Engineer: An isoleucine at the very end of the target chain lies within this site on Exiguobacterium 4a-hydroxytetrahydrobiopterin dehydratase. The binder is a nanobody, numbered sequentially rather than by an antibody scheme.

The target is: MARLNEYEVEERLERLQDWSVVDDEIVRTYTLASFPAALDFVQEVGSVAENLNHHPRIVIDYKNVTLAATTHDENGLTEKDFQLAEACDAI

The starting binder is: QLQLVESGGGLVQAGGSMRLSCAASGTTSINAMGWHRQAPGKQRELVAKITYYVIEYDDSVKGRFTISRDNTKNTVYLQMNSLKVEDTAVYYCAAYRLENALSVYWGQGTQVTVSS

Predicted complex (target, then binder):
Amino acid sequence: MARLNEYEVEERLERLQDWSVVDDEIVRTYTLASFPAALDFVQEVGSVAENLNHHPRIVIDYKNVTLAATTHDENGLTEKDFQLAEACDAI
Amino acid sequence: QLQLVESGGGLVQAGGSMRLSCAASGTTSINAMGWHRQAPGKQRELVAKITYYVIEYDDSVKGRFTISRDNTKNTVYLQMNSLKVEDTAVYYCAAYRLENALSVYWGQGTQVTVSS
């Protein structure tokens, strides 16, 4: 997929909740009910990432899970990043 | 095939409360459920979504609206308190199914009108 321009990024971002653009990534932090729930959530993120063949950076800080998505081959954001974000928000 | 049946809605005075419900039926498993709304002349927007792991609210409804789900009946509820005129909209139930890709299923919508 081709790198999205600023207008295209803004349009896709409007369809998301609690995601923001930081540098060339889209980023969201989820607060889970407990540390075990955070670990379980991350396993589900892993399954989504494998199904889409597109993987985020994942940071687990106790009950907080931060996901950051970018497309390295394109040095920016593509449709794959937003597809990943939408799928993770339905876990 | 998944079917969504909404109930609730109607006319309420500002400051009042209202409860919406939406039952999902069919053999399809559902990952998440939620509510969207469309005010006159505006685009449909997310109000609240409940997944297995998290609950999301639009900033404009935080502290006033509460989403909940009855896991045994695939039924989602939206308790709306401290209603404002700007909450006037058609409210749509949504069900989210994650197979290979995300699918969203919509109810028919129910009108909520808040009078001053």

How do they meet?

Analyst: Every structure and binding outcome here is a prediction from modelled complexes, not a measurement. In the binder's CDR2, Thr51 rests on target Ala90 and hydrogen-bonds to the backbone of that isoleucine, Ile91. Binder Tyr53 lies against target Leu32, Asp40, Phe41, Glu44 and Ile91, while Glu56 forms a salt bridge with target Arg28. CDR3's Leu98 and Leu102 cover target Ala87 and Glu86 respectively, and framework Leu46 meets target Gln17.

Engineer: True or false: the Y57R candidate binds less tightly than the start.

Analyst: True, far less tightly in the prediction. Tyr57 in CDR2 only grazes target Gln17, yet with arginine the binder has no reliable placement. So faint a contact doesn't explain the loss.

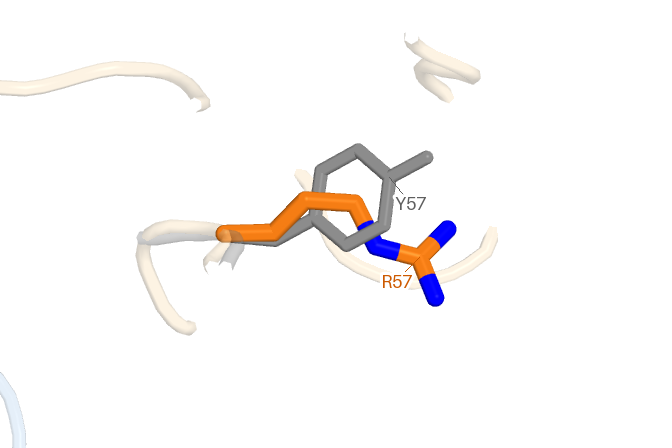
Y57R overlaid on the earlier pose, old side chain gray and new orange, with no target residue (otherwise blue) near enough to draw. In every panel, a dashed line is a polar contact in that particular model; only those that persist from model to model count as bonds in the text.

Engineer: Does K49L/L98I help or hurt?

Analyst: It hurts predicted binding badly. Lys49 in CDR2 brushes target Asp89, and Leu98 sits on target Ala87; the candidate has no dependable pose. Losing a positive charge near an acid could matter, as could branching closer to the backbone at 98.

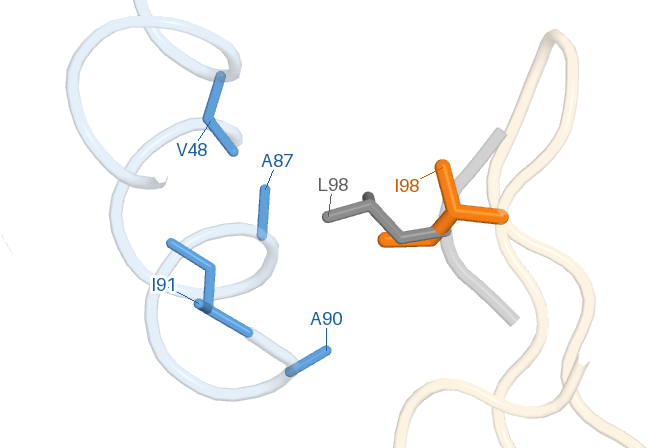
L98I overlaid on the earlier pose, with target Val48, Ala87, Ala90 and Ile91.

Engineer: Tell me whether N31G improves affinity.

Analyst: No, predicted affinity drops sharply. Asn31 in CDR1 just reaches target Ala90, and with glycine the docking becomes uncertain. Glycine may loosen the loop, though the contacts don't establish that.

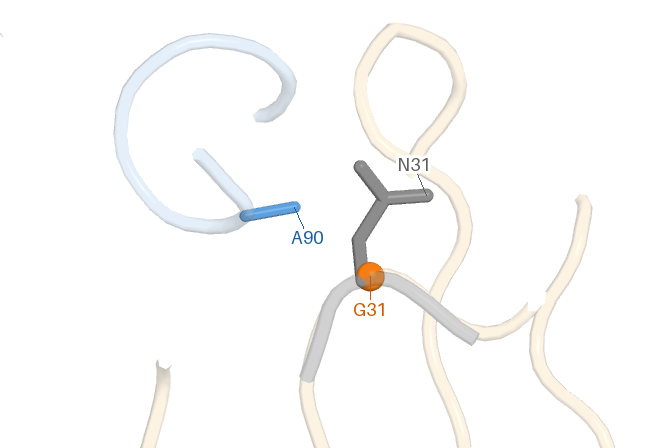
N31G overlaid on the earlier pose, with target Ala90.

Engineer: Characterise the binding outcome of T51Y.

Analyst: Severely impaired binding is predicted. The small threonine fits against target Ala90 and bonds to the Ile91 backbone, whereas tyrosine yields no trustworthy complex. Its ring is probably too big for so close an approach.

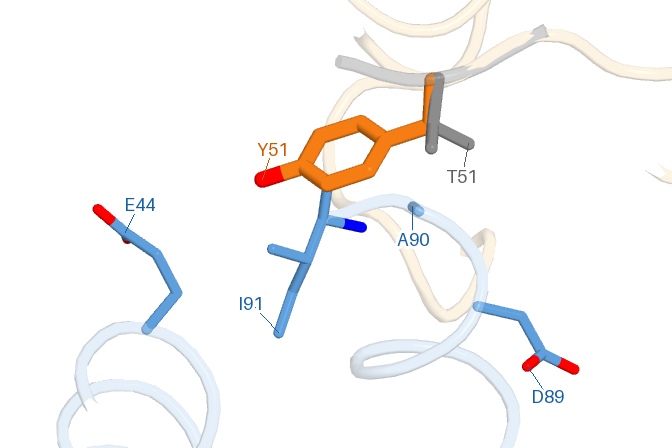
T51Y overlaid on the earlier pose, with target Glu44, Asp89, Ala90 and Ile91.

Engineer: Does Y57E/Y96R improve binding?

Analyst: No, it makes modelled binding far worse. Binder Tyr57 skims target Gln17, and CDR3's Tyr96 skims target Ala90. With both rings exchanged for charged groups, no convincing pose emerges, and neither substitution can be blamed alone.

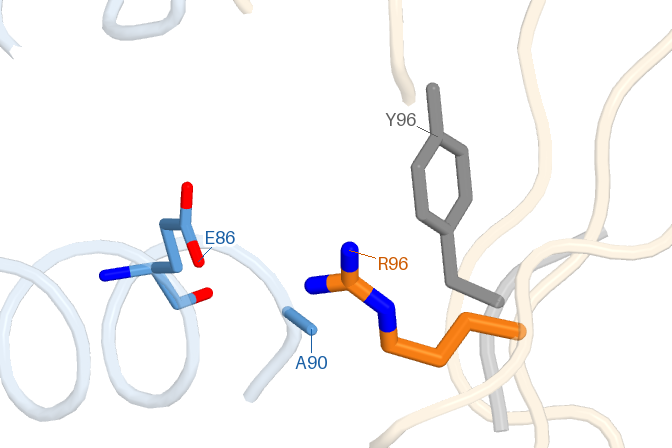
Y96R overlaid on the earlier pose, with target Glu86 and Ala90.

Engineer: True or false: L102Y binds less tightly than the incumbent, which is still the starting design.

Analyst: True, by a wide predicted margin. Leu102 leans on target Glu86, and the tyrosine candidate cannot be placed reliably. A longer, rigid ring may fit this helix surface less well than leucine.

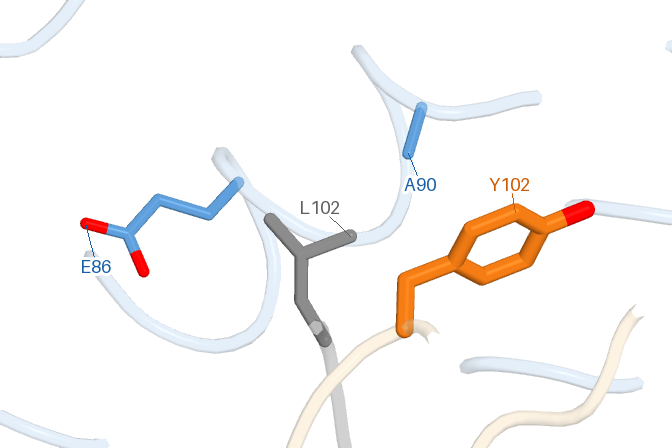
L102Y, with target Glu86 and Ala90.

Engineer: Does Y53W/E99Y help or hurt?

Analyst: It hurts greatly in the prediction. Tyr53 occupies the patch around target Phe41, while Glu99 in CDR3 grazes target Asn51. The candidate's pose is uncertain. Tryptophan might overfill the patch, but E99Y could also contribute.

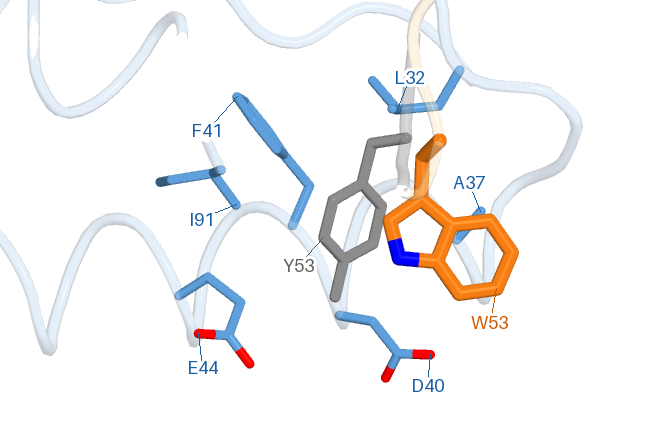
Y53W overlaid on the earlier pose, with target Leu32, Asp40, Phe41, Glu44 and Ile91.

Engineer: Tell me whether Y52K improves affinity.

Analyst: Yes, predicted affinity improves, and this becomes the incumbent. Tyr52 in CDR2 has only marginal contact with target Ile91. Lysine keeps that and just reaches target Glu44. Attraction to this acidic neighbourhood is plausible, although no salt bridge appears.

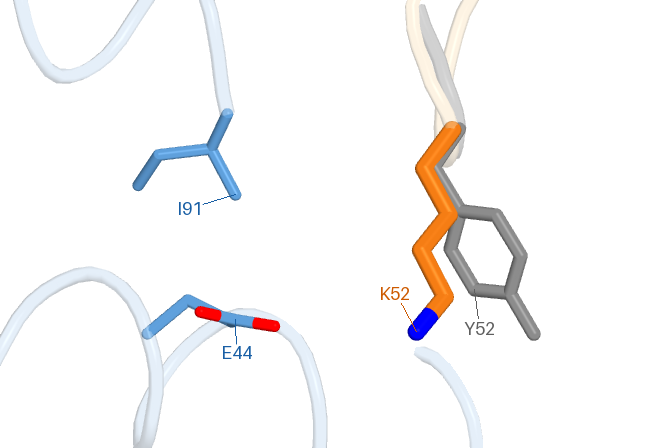
Y52K, with target Glu44 and Ile91.

Engineer: Characterise the outcome of E56D/Y57L.

Analyst: Improved binding is predicted, and both carry forward. The shorter Asp56 keeps the salt bridge to target Arg28 and the packing on Gln17, though it now sits near the like charge of Asp18 as well as Asp89. Leu57 makes a backbone hydrogen bond to target Gln17, which tyrosine only brushes. This stretch of CDR2 may seat better, but the credit belongs to the pair.

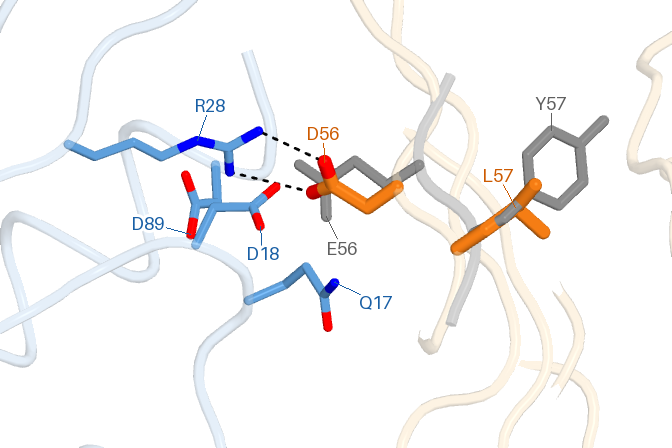
E56D/Y57L, with target Gln17, Asp18, Arg28 and Asp89.

Engineer: Does T51W/N100S improve binding?

Analyst: No, computed binding is far worse. Thr51 rests on target Ala90, and CDR3's Asn100 lightly touches target Asn51 and Leu52. The candidate has no credible pose. Crowding at 51 would agree with T51Y, though the serine's effect is unknown.

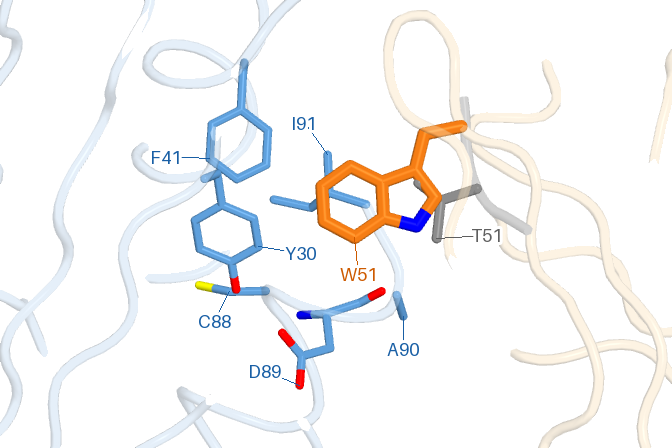
T51W, with target Tyr30, Phe41, Asp89, Ala90 and Ile91.

Engineer: True or false: N100D/A101F binds less tightly than the incumbent.

Analyst: True, it is predicted to bind less tightly. In CDR3, Phe101 packs against target Leu52, which alanine hardly reaches, but Asp100 loses asparagine's light contacts with target Asn51 and Leu52. The added packing apparently fails to offset a cost, perhaps from the ring's bulk or from another negative charge near an acidic target.

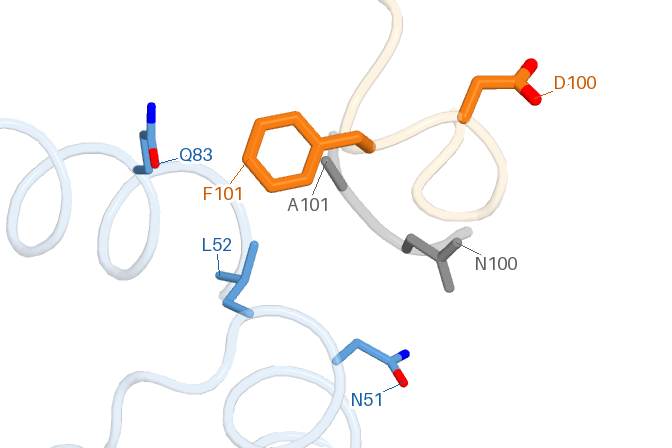
N100D/A101F, with target Asn51, Leu52 and Gln83.

Engineer: Does A32I/N100H help or hurt?

Analyst: It hurts predicted binding severely. Ala32 in CDR1 sits against target Ala90, while Asn100 skims target Asn51 and Leu52. The new complex is too uncertain to read. An alanine-to-alanine contact probably leaves little room for isoleucine, but histidine may share the blame.

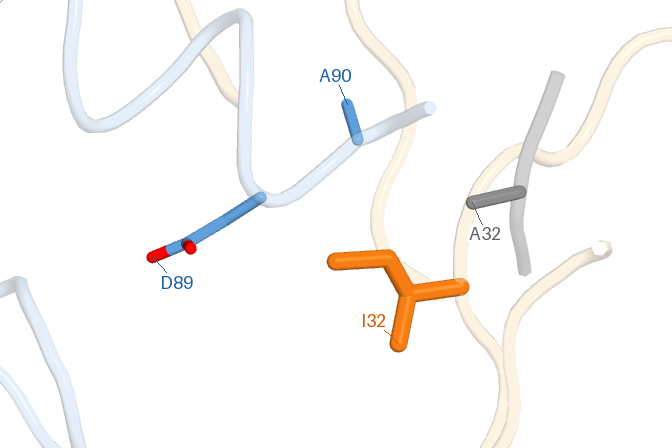
A32I, with target Asp89 and Ala90.

Engineer: Tell me whether A32M/Y53Q improves affinity.

Analyst: No, expected affinity falls steeply, with no dependable pose. Methionine lengthens the side chain facing target Ala90. Glutamine removes the ring covering the target's Phe41 patch, along with a hydroxyl-bearing side chain that hydrogen-bonds to Glu44 in the incumbent. Either change could be costly.

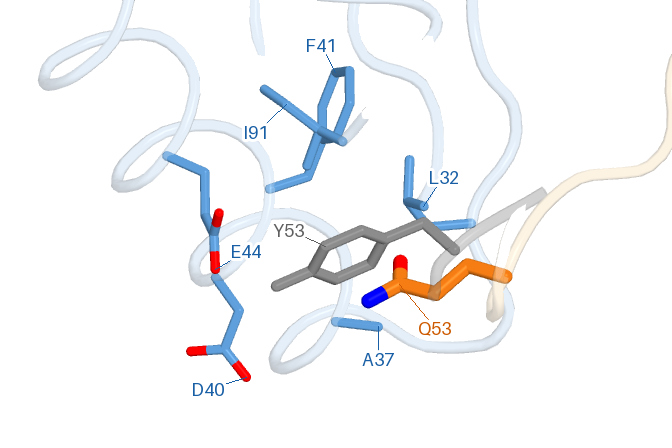
Y53Q, with target Leu32, Asp40, Phe41, Glu44 and Ile91.

Engineer: Characterise the outcome of V54I/D58R.

Analyst: Modelled binding improves, and both CDR2 substitutions join the incumbent. Val54 only grazes target Arg28, Tyr30, Thr31 and Leu32, whereas isoleucine, one carbon larger, packs against Tyr30. Position 58 stays in faint contact with target Gln17, but exchanging an acid for a base may suit the negatively charged target. Their contributions aren't separated.

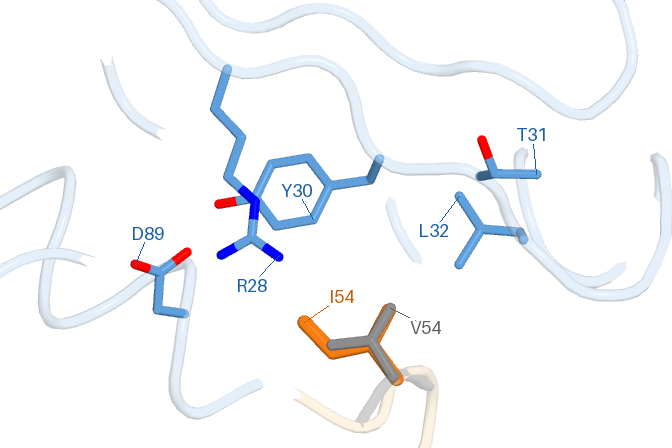
V54I, with target Arg28, Tyr30, Thr31 and Leu32.

Engineer: Does Y53F/A101G improve binding?

Analyst: Yes, in the prediction, and both are kept. Phe53 covers the same target residues as tyrosine, including nonpolar Leu32, Phe41 and Ile91, so the hydroxyl seems dispensable. Ala101 has no consistent contact by this stage, while Gly101 brushes target Asn51 and Leu52. A more hydrophobic ring or a more pliable CDR3 could account for the gain.

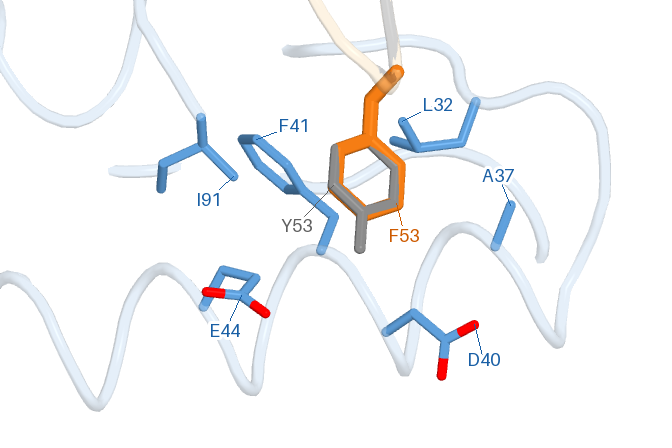
Y53F, with target Leu32, Asp40, Phe41, Glu44 and Ile91.

Engineer: True or false: K52Y/L98F binds less tightly than the incumbent.

Analyst: True, predicted binding is much weaker. Tyr52 turns lysine's light touch on target Ile91 into a backbone-to-backbone hydrogen bond. Phe98 keeps leucine's contacts with target Ala87, Ala90 and Ile91 and adds Val48. Binder Thr51 gains packing on target Ile91, and Leu102 on target Ala90, but Glu99 loses a backbone hydrogen bond to target Asn51. These are mostly gains, so they explain the drop poorly. Undoing the favorable Y52K probably contributes, and the larger ring may shift CDR3.

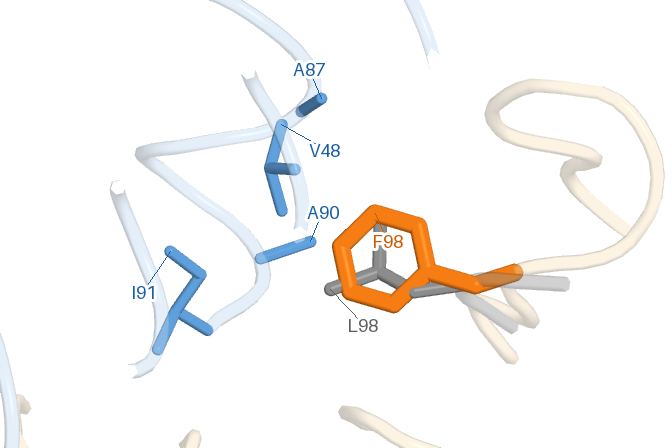
L98F, with target Val48, Ala87, Ala90 and Ile91.

Engineer: Does T51E/E99S help or hurt?

Analyst: It hurts computed binding badly. Thr51 holds target Ala90 and the Ile91 backbone, and Glu99 has its backbone bond to target Asn51; the candidate has no reliable placement. Glutamate at 51 would bring extra length and negative charge to a snug spot near target Asp89. That fits the other losses there, without excluding a cost from E99S.

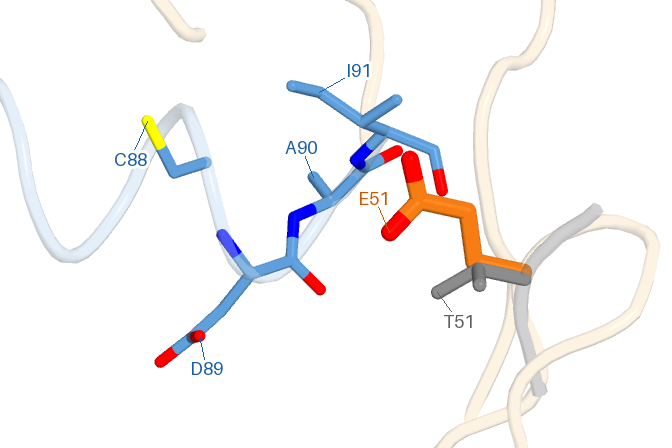
T51E overlaid on the earlier pose, with target Cys88, Asp89, Ala90 and Ile91.

Engineer: Tell me whether I54Y improves affinity.

Analyst: No, predicted affinity drops. Tyrosine still lies on target Tyr30 and adds a hydrogen bond to the Asp89 backbone. However, binder Thr51 loses its packing on target Ala90, and Asp56 loses its packing on target Gln17 while also leaving the like-charged Asp89. The ring may win its bond by displacing its CDR2 neighbours.

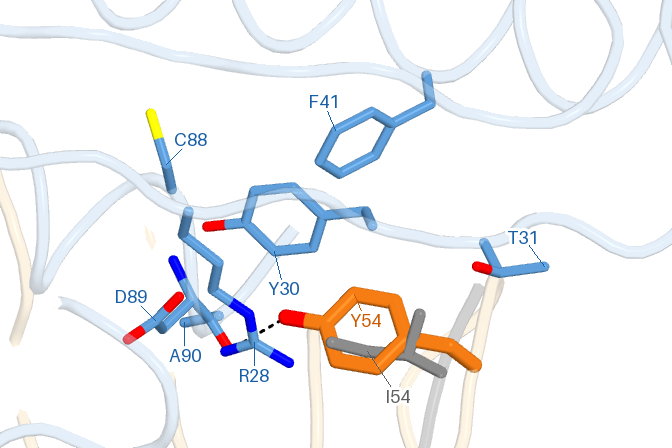
I54Y, with target Arg28, Tyr30, Asp89 and Ala90.

Engineer: Which design is best overall?

Analyst: The one carrying Y52K/Y53F/V54I/E56D/Y57L/D58R/A101G. It is predicted to bind far better than the start, with a confidently modelled interface.

Its sequence is: QLQLVESGGGLVQAGGSMRLSCAASGTTSINAMGWHRQAPGKQRELVAKITKFIIDLRDSVKGRFTISRDNTKNTVYLQMNSLKVEDTAVYYCAAYRLENGLSVYWGQGTQVTVSS

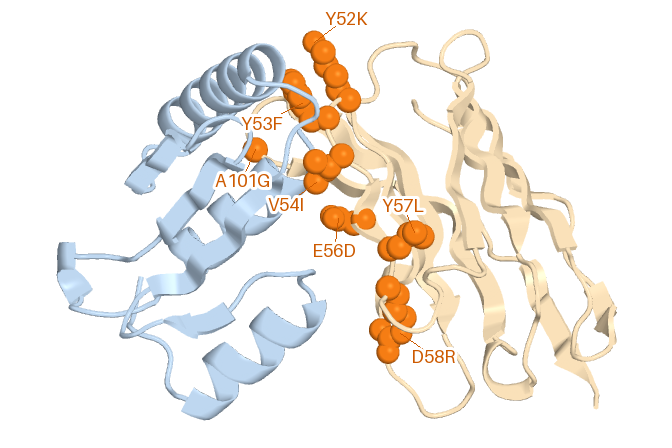
The whole final complex, target pale blue and binder pale orange, with side chains that differ from the start as orange spheres.

Engineer: What does this target want from a binder?

Analyst: The predictions favor a close fit around the end of the target chain. Binder Ala32, Thr51, Tyr96 and Leu98 surround target Ala90, Thr51 bonds to the Ile91 backbone, and Leu102 covers target Glu86 and Ala87. That suggests small side chains at 32 and 51, and leucines at 98 and 102.

In CDR2, they favor phenylalanine at 53 for the target's Phe41 patch, a medium aliphatic residue at 54 against target Tyr30, and a short acid at 56 for target Arg28. Lysine suits 52. Leu57, Arg58 and Gly101 are favored too, though, like the gains at 53, 54 and 56, only as members of pairs. Backbone hydrogen bonds link binder 57 and 99 to target Gln17 and Asn51.

The predictions argue against bulk at 51, tyrosine at 54 or 102, glycine at 31 and arginine at 57, and less certainly against enlarging 32 or replacing Leu98. An added contact is worth judging by what its neighbours lose.